Mutations in a nanobody designed against a Nitrososphaeria helix-turn-helix regulator

The target is a helix-turn-helix transcriptional regulator from Nitrososphaeria, possibly a single domain of the protein.

Target sequence: MSINIRKLSLKAKLFRGLADTTRLSILECLRNGERTTSEIVRETNQNQSNISNHLACLLDCGLVRNRREGKKVFYNLNNERVAKFLEESDIVLAEIISGLYKCVNYNDESTMINIRK

Starting nanobody, numbered sequentially along the chain: DVQLVESGGGLVQPGGSLRLSCAASESIFRHYTMAWYRQGPGEQRELVAVIASSGSKAYADSVKGRFTISRDNAKNMVYLLMSNLRPEDTAVYYCNRFLGGPWGQGTQVTVSS

All structures and binding effects described here are computed predictions, and none has been measured.

1. The first variant, H31F/T33V, alters CDR1 of the starting binder. H31 makes a backbone hydrogen bond to target R31, while T33 hydrogen-bonds to and packs against target D90. The variant is predicted to lose affinity. F31 keeps the backbone bond, but V33 only packs against target E87, D90 and I91, and binder L99 loses contact with target E28. Removing a hydroxyl beside the D90 carboxylate is a plausible cost, although the two mutations are not separated here.

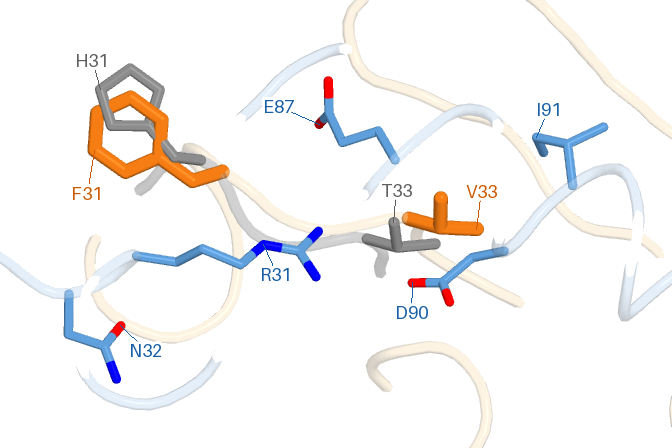
H31F/T33V near target R31, N32, E87, D90 and I91, with old side chains in gray, new ones in orange and target residues in blue. Each close-up shows one of several predicted models, with close polar atoms joined by dashes; only those that persist from model to model count as bonds in the text.

2. V50I adds one carbon to a CDR2 residue that packs against target I91 and A94. In the model, it seems to diminish affinity, so the starting design remains the current lead. I50 keeps both contacts and also reaches target D90. The extra bulk may crowd this patch or bring a nonpolar group too close to the carboxylate.

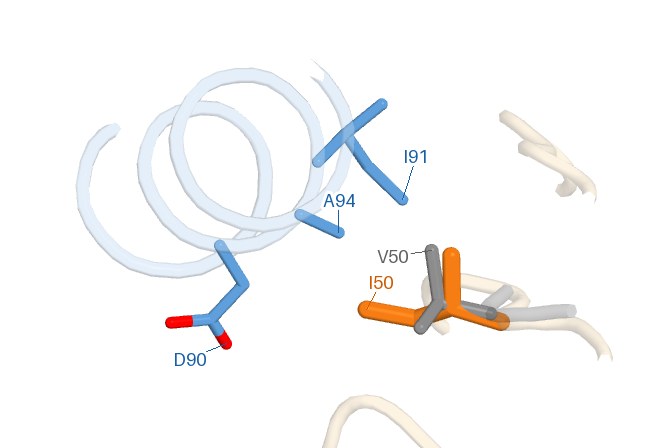
V50I with target D90, I91 and A94.

3. S56T/F98G changes two loops. S56 in CDR2 hydrogen-bonds to target E88, and F98 in CDR3 rests on target D90, L93 and A94. If the binder takes on both mutations, its predicted engagement is severely impaired. No reliable bound arrangement emerges, so new contacts cannot be assigned. Stripping an aromatic ring from a largely nonpolar helix surface is the likelier cause, but S56T may contribute.

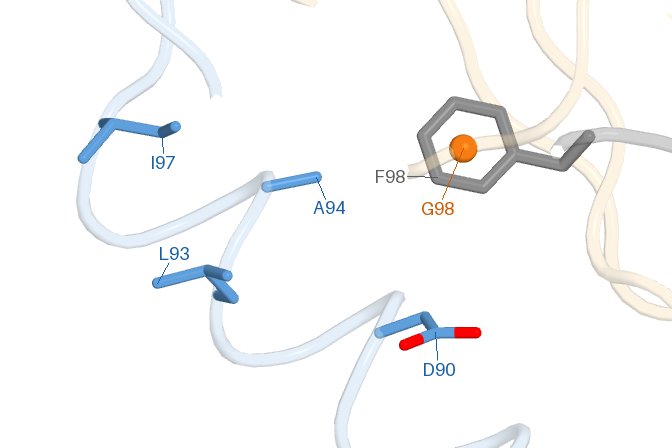
F98G with target D90, L93, A94 and I97.

4. R30K/S54Y replaces R30 in CDR1, which packs against target N32, and S54 in CDR2, which hydrogen-bonds to target E88. This variant is expected to gain affinity and becomes the current lead. K30 only grazes N32. Y54 packs against target K84 and E87 and hydrogen-bonds to both the side chain and backbone of E88. Tyrosine can cover the aliphatic parts of charged residues while still offering a hydroxyl, which may explain the gain, though neither mutation is tested alone.

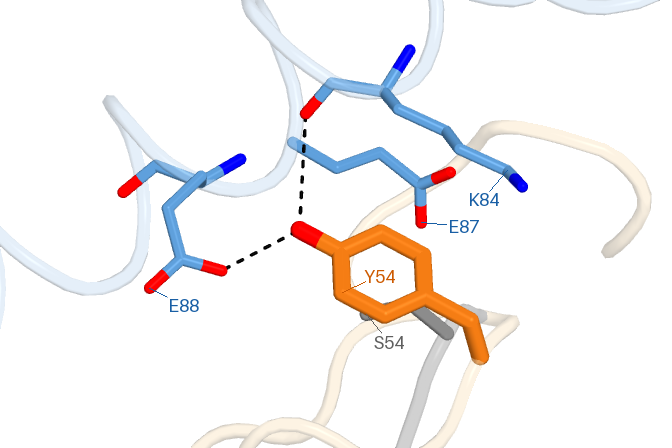
S54Y with target K84, E87 and E88.

5. K57T removes a positive charge from CDR2, at a residue that lightly brushes target I91 and E95. The mutation seems to leave predicted affinity intact and is not carried forward. T57 is just as peripheral. The lysine forms no salt bridge with E95, so there is probably little to lose.

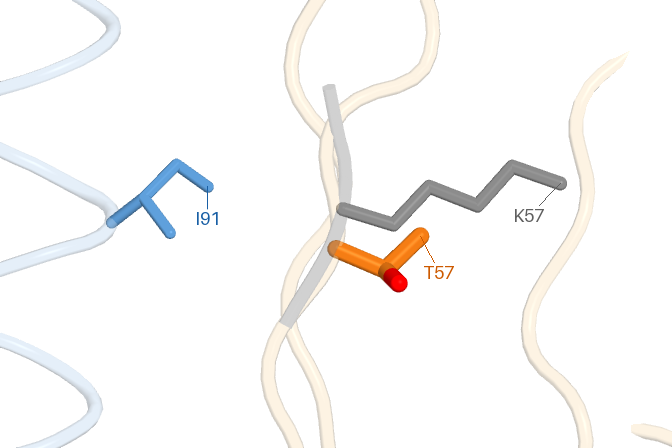
K57T with target I91.

6. H31F now appears alone. In the current lead, binder H31 has only marginal contact with target R31 and E87. With this mutation, modelled engagement is preserved, and the lead is unchanged. F31 makes a backbone hydrogen bond to target R31 and packs against R31 and N32, without evident benefit. This points to T33V as the liability in variant 1, although the background differs.

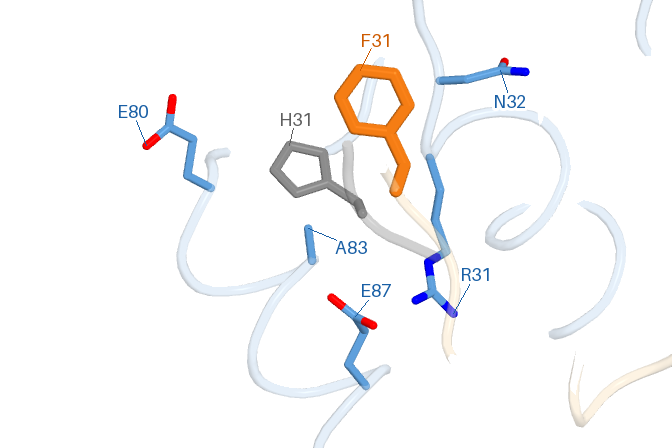
H31F with target R31, N32, E80, A83 and E87.

7. S56T/F98W modifies binder S56, the hydrogen-bond partner of target E88, and enlarges F98, which lies on target D90, L93 and A94. The variant is predicted to lose affinity and is set aside. W98 retains that packing, reaches target I97 and hydrogen-bonds to D90, whereas T56 trades the E88 bond for packing against target I91. The lost bond may outweigh the added contacts, or the indole may fit poorly. The pair cannot distinguish these explanations.

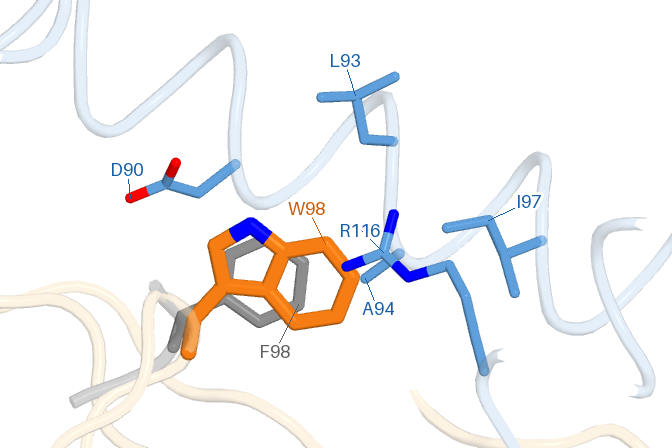
F98W with target D90, L93, A94, I97 and R116.

8. S27H puts an imidazole on a CDR1 residue whose backbone hydrogen-bonds to target N32. Computed affinity seems unaffected, and the current lead keeps its serine. H27 makes the same bond. Because the contact runs through the main chain, the side chain probably matters little.

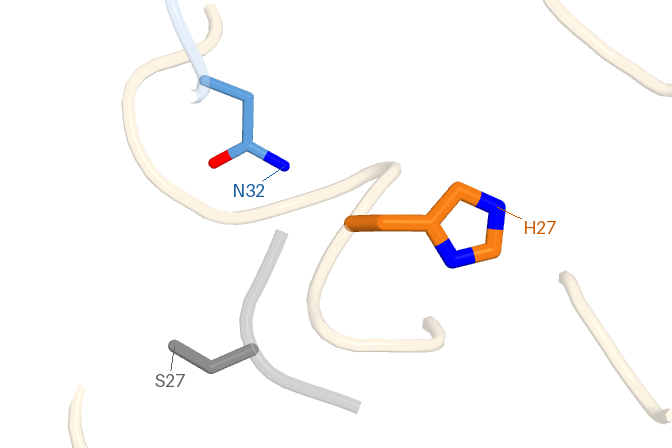
S27H with target N32, the old binder superposed on the new pose.

9. F29Y/S53N combines mutations in CDR1 and CDR2. F29 has no persistent target contact, while S53 hydrogen-bonds to target E87 through both its backbone and its side chain. If the binder takes on this pair, its engagement is predicted to be impaired, so the lead stands. Y29 just reaches target N32, and N53 retains only the backbone bond. The amide may be poorly placed to replace the serine hydroxyl, though an effect of Y29 on loop shape is also possible.

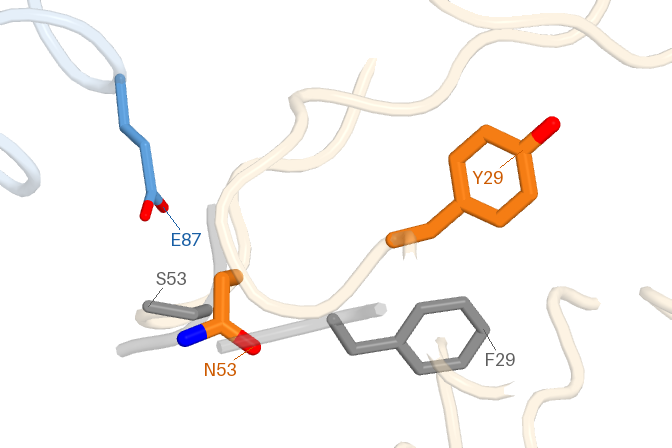
F29Y/S53N with target E87.

10. H31G removes the CDR1 side chain at a position that only skims target R31 and E87. The variant is expected to gain affinity and becomes the current lead. G31 has the same faint contacts, so these do not explain the improvement. Since phenylalanine here is neutral, the benefit may come from the backbone freedom of glycine, which could let the loop settle more comfortably.

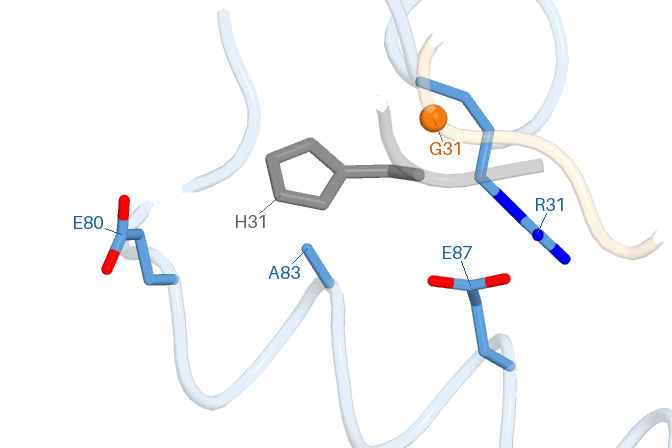
H31G with target R31, E80, A83 and E87.

11. A58F places a large ring on a CDR2 residue that packs against target E95. It seems to leave modelled affinity intact and is not adopted. F58 spreads across target A94, E95 and S98. This partly polar edge of the site apparently has room for a ring but offers little reward for covering it.

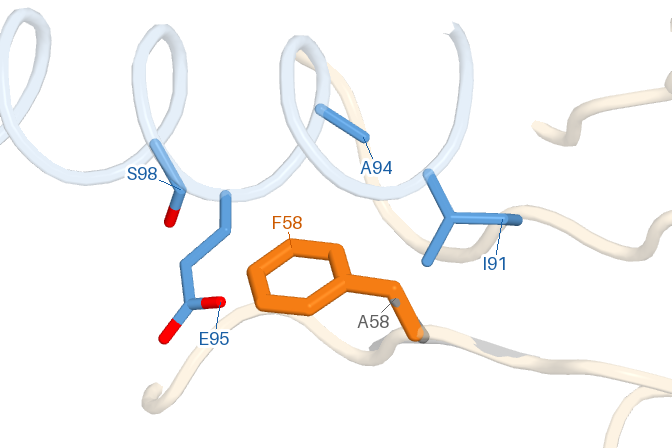
A58F with target I91, A94, E95 and S98.

12. L99Y changes a CDR3 residue that packs against target E28 and D90. With tyrosine here, predicted engagement is preserved, and the current lead stays. Y99 keeps both contacts and adds a hydrogen bond to D90, while binder T33 loses a backbone hydrogen bond to target E87. The gain and the loss may roughly cancel.

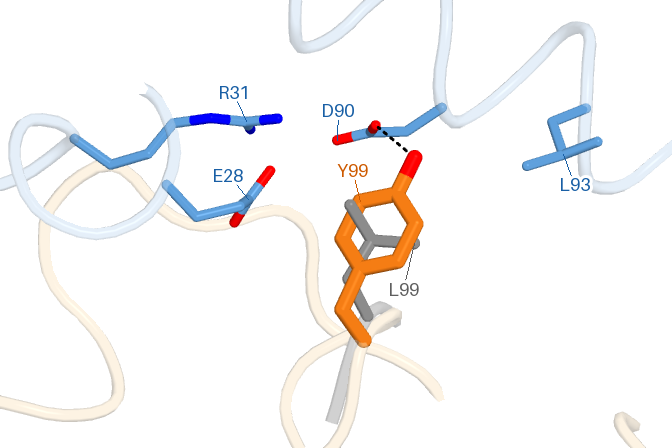
L99Y with target E28, R31, D90 and L93.

13. Y32R/A58K introduces two positive charges. Y32 in CDR1 hydrogen-bonds to the backbone of target E28 and packs against target R31 and N32, while binder A58 touches target E95. The variant is predicted to lose much of its affinity and is discarded. Binder R32 keeps the backbone bond, forms a salt bridge with E28 and hydrogen-bonds to N32, but sits close to the like charge of target R31. K58 forms a salt bridge with E95 and packs against target I91. The pose shifts, breaking the binder's S27, T33 and V50 contacts with target N32, D90 and I91, respectively. Repulsion and displacement probably outweigh the new ion pairs.

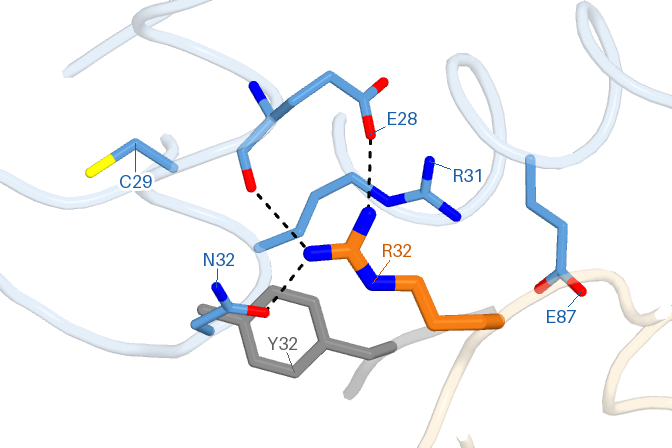
Y32R with target E28, C29, R31, N32 and E87.

14. A52G deletes a CDR2 methyl group that packs against target E87 and I91. The mutation seems to enhance predicted affinity, and this variant becomes the current lead. G52 itself makes little contact, but the surrounding bonds rearrange. Binder E26 and K30 gain backbone hydrogen bonds to target N32 as S27 loses its own. Binder T33 gives up its bonds to E87 and gains one to target R31. A smaller, more flexible residue may let both loops seat better against the helices.

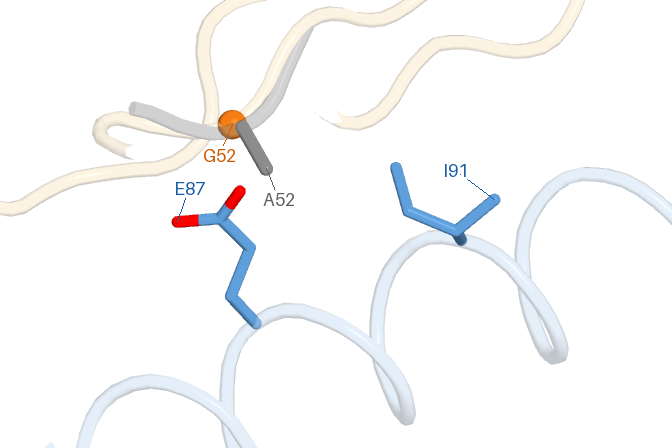
A52G with target E87 and I91.

15. S27N revisits a CDR1 position that now only brushes target N32. If the binder takes on asparagine, its computed engagement is preserved, and the mutation is not retained. N27 is equally marginal. Together with the histidine result, this suggests a tolerant position at the rim of the interface.

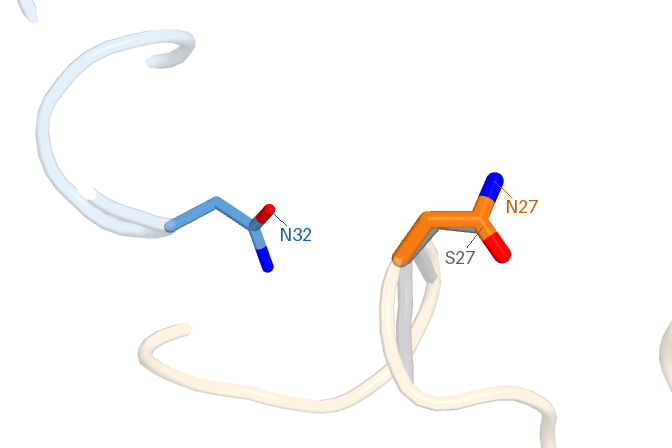
S27N with target N32.

16. Y54L replaces a CDR2 ring that, in the current lead, lies across target E80, A83, K84 and E87, with a backbone hydrogen bond to E87. The variant is expected to lose affinity, so tyrosine stays. L54 keeps the backbone bond and the packing on K84 and E87 but no longer covers E80 or A83. A new hydrogen bond from binder S56 to K84 does not compensate. The reach and flat face of tyrosine probably suit this stretch of helix, consistent with variant 4.

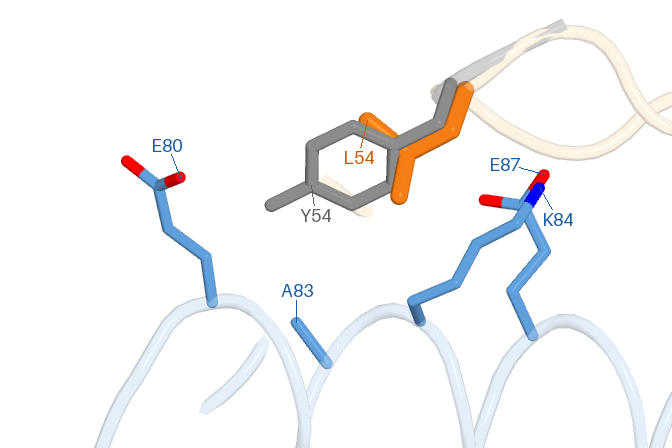
Y54L with target E80, A83, K84 and E87.

17. L99M substitutes a more flexible chain for the CDR3 leucine that contacts target E28 and D90. It seems to leave predicted affinity intact, and the lead is unchanged. M99 packs against E28 but loses D90. With tyrosine also tolerated, this position appears to accept several bulky, uncharged side chains.

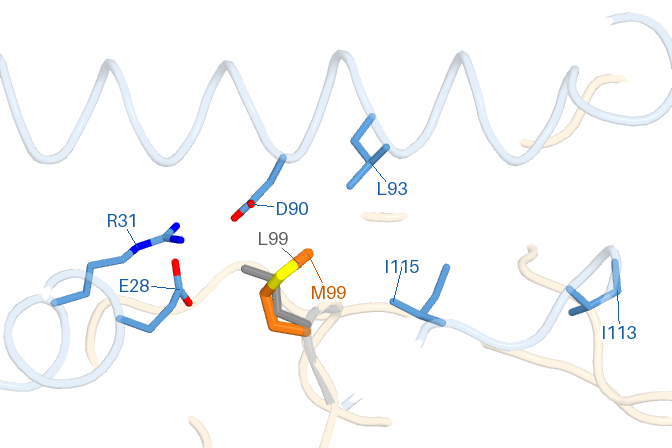
L99M with target E28, R31, D90, L93, I113 and I115.

18. A58K is tested alone, replacing the CDR2 alanine that rests against target E95. With this mutation, modelled engagement is preserved, and it is not carried forward. The pose shifts, and K58 packs against E95 without forming a salt bridge. This suggests that Y32R causes most of the loss in variant 13, although the lead has since acquired A52G and the two charges could act together.

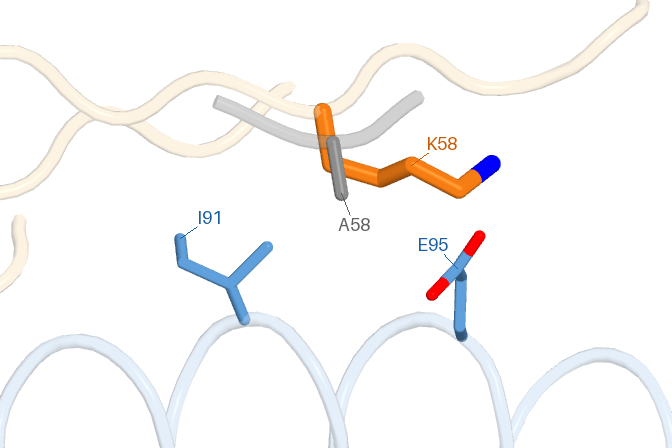
A58K with target I91 and E95.

19. Y32S shortens the CDR1 residue that hydrogen-bonds to the backbone of target E28 and packs against target E28, R31 and N32. The variant is predicted to lose affinity and is not adopted. Binder S32 makes only slight contact with target R31, and a hydrogen bond gained between binder S53 and target E87 does not offset the loss. Serine keeps a hydroxyl but probably lacks the length to deliver it, and it has no ring to pack.

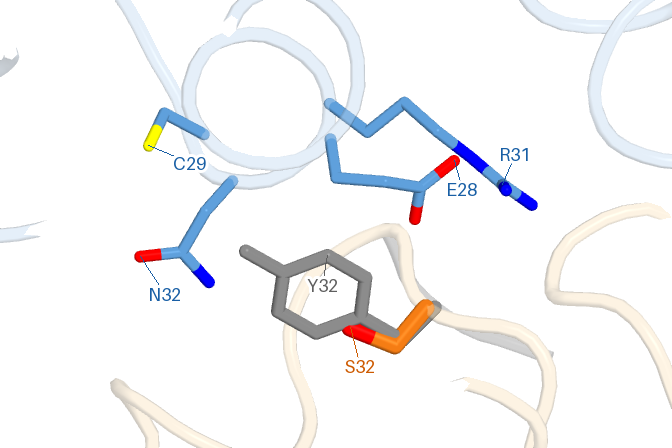
Y32S with target E28, C29, R31 and N32.

The best design overall is variant 14, which carries R30K/H31G/A52G/S54Y. Its interface is modelled with confidence, and it is predicted to bind far better than the starting nanobody.

Final sequence: DVQLVESGGGLVQPGGSLRLSCAASESIFKGYTMAWYRQGPGEQRELVAVIGSYGSKAYADSVKGRFTISRDNAKNMVYLLMSNLRPEDTAVYYCNRFLGGPWGQGTQVTVSS

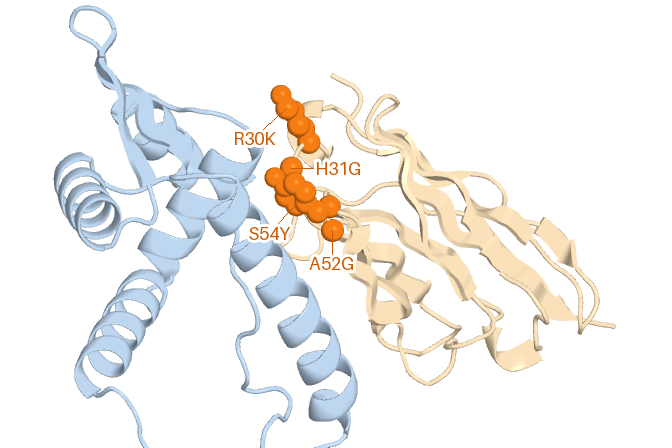
The final complex, with the target in pale blue, the binder in pale orange and side chains that differ from the start as orange spheres.

The predictions favor a binder that spans two helical patches on this target, E28 to N32 and E80 to S98. On the first, binder position 32 needs a long, uncharged side chain that can both pack and hydrogen-bond, as tyrosine does. The backbones of binder E26 and K30 hold target N32, while the T33 hydroxyl links target R31 to D90 on the second patch.

Along that second patch, the models favor tyrosine at binder position 54, covering target E80, A83, K84 and E87. Binder residues 53 to 56 offer backbone hydrogen bonds to E87, and S56 also bonds to E88. Binder F98 covers target D90, L93, A94 and I97, while V50 and framework L47 pack against A94. Glycine is preferred at binder positions 31 and 52, possibly because it helps the loops settle. Positions 27, 57, 58 and 99 tolerate the substitutions tried singly, with no predicted gain.

The predictions argue against shrinking binder Y32 or Y54, enlarging V50, or placing a positive charge beside target R31. Keeping T33, S53, S56 and F98 is also favored, though that evidence comes only from paired mutations. Extra contacts or salt bridges alone are a poor guide to predicted affinity here, especially when they displace existing interactions.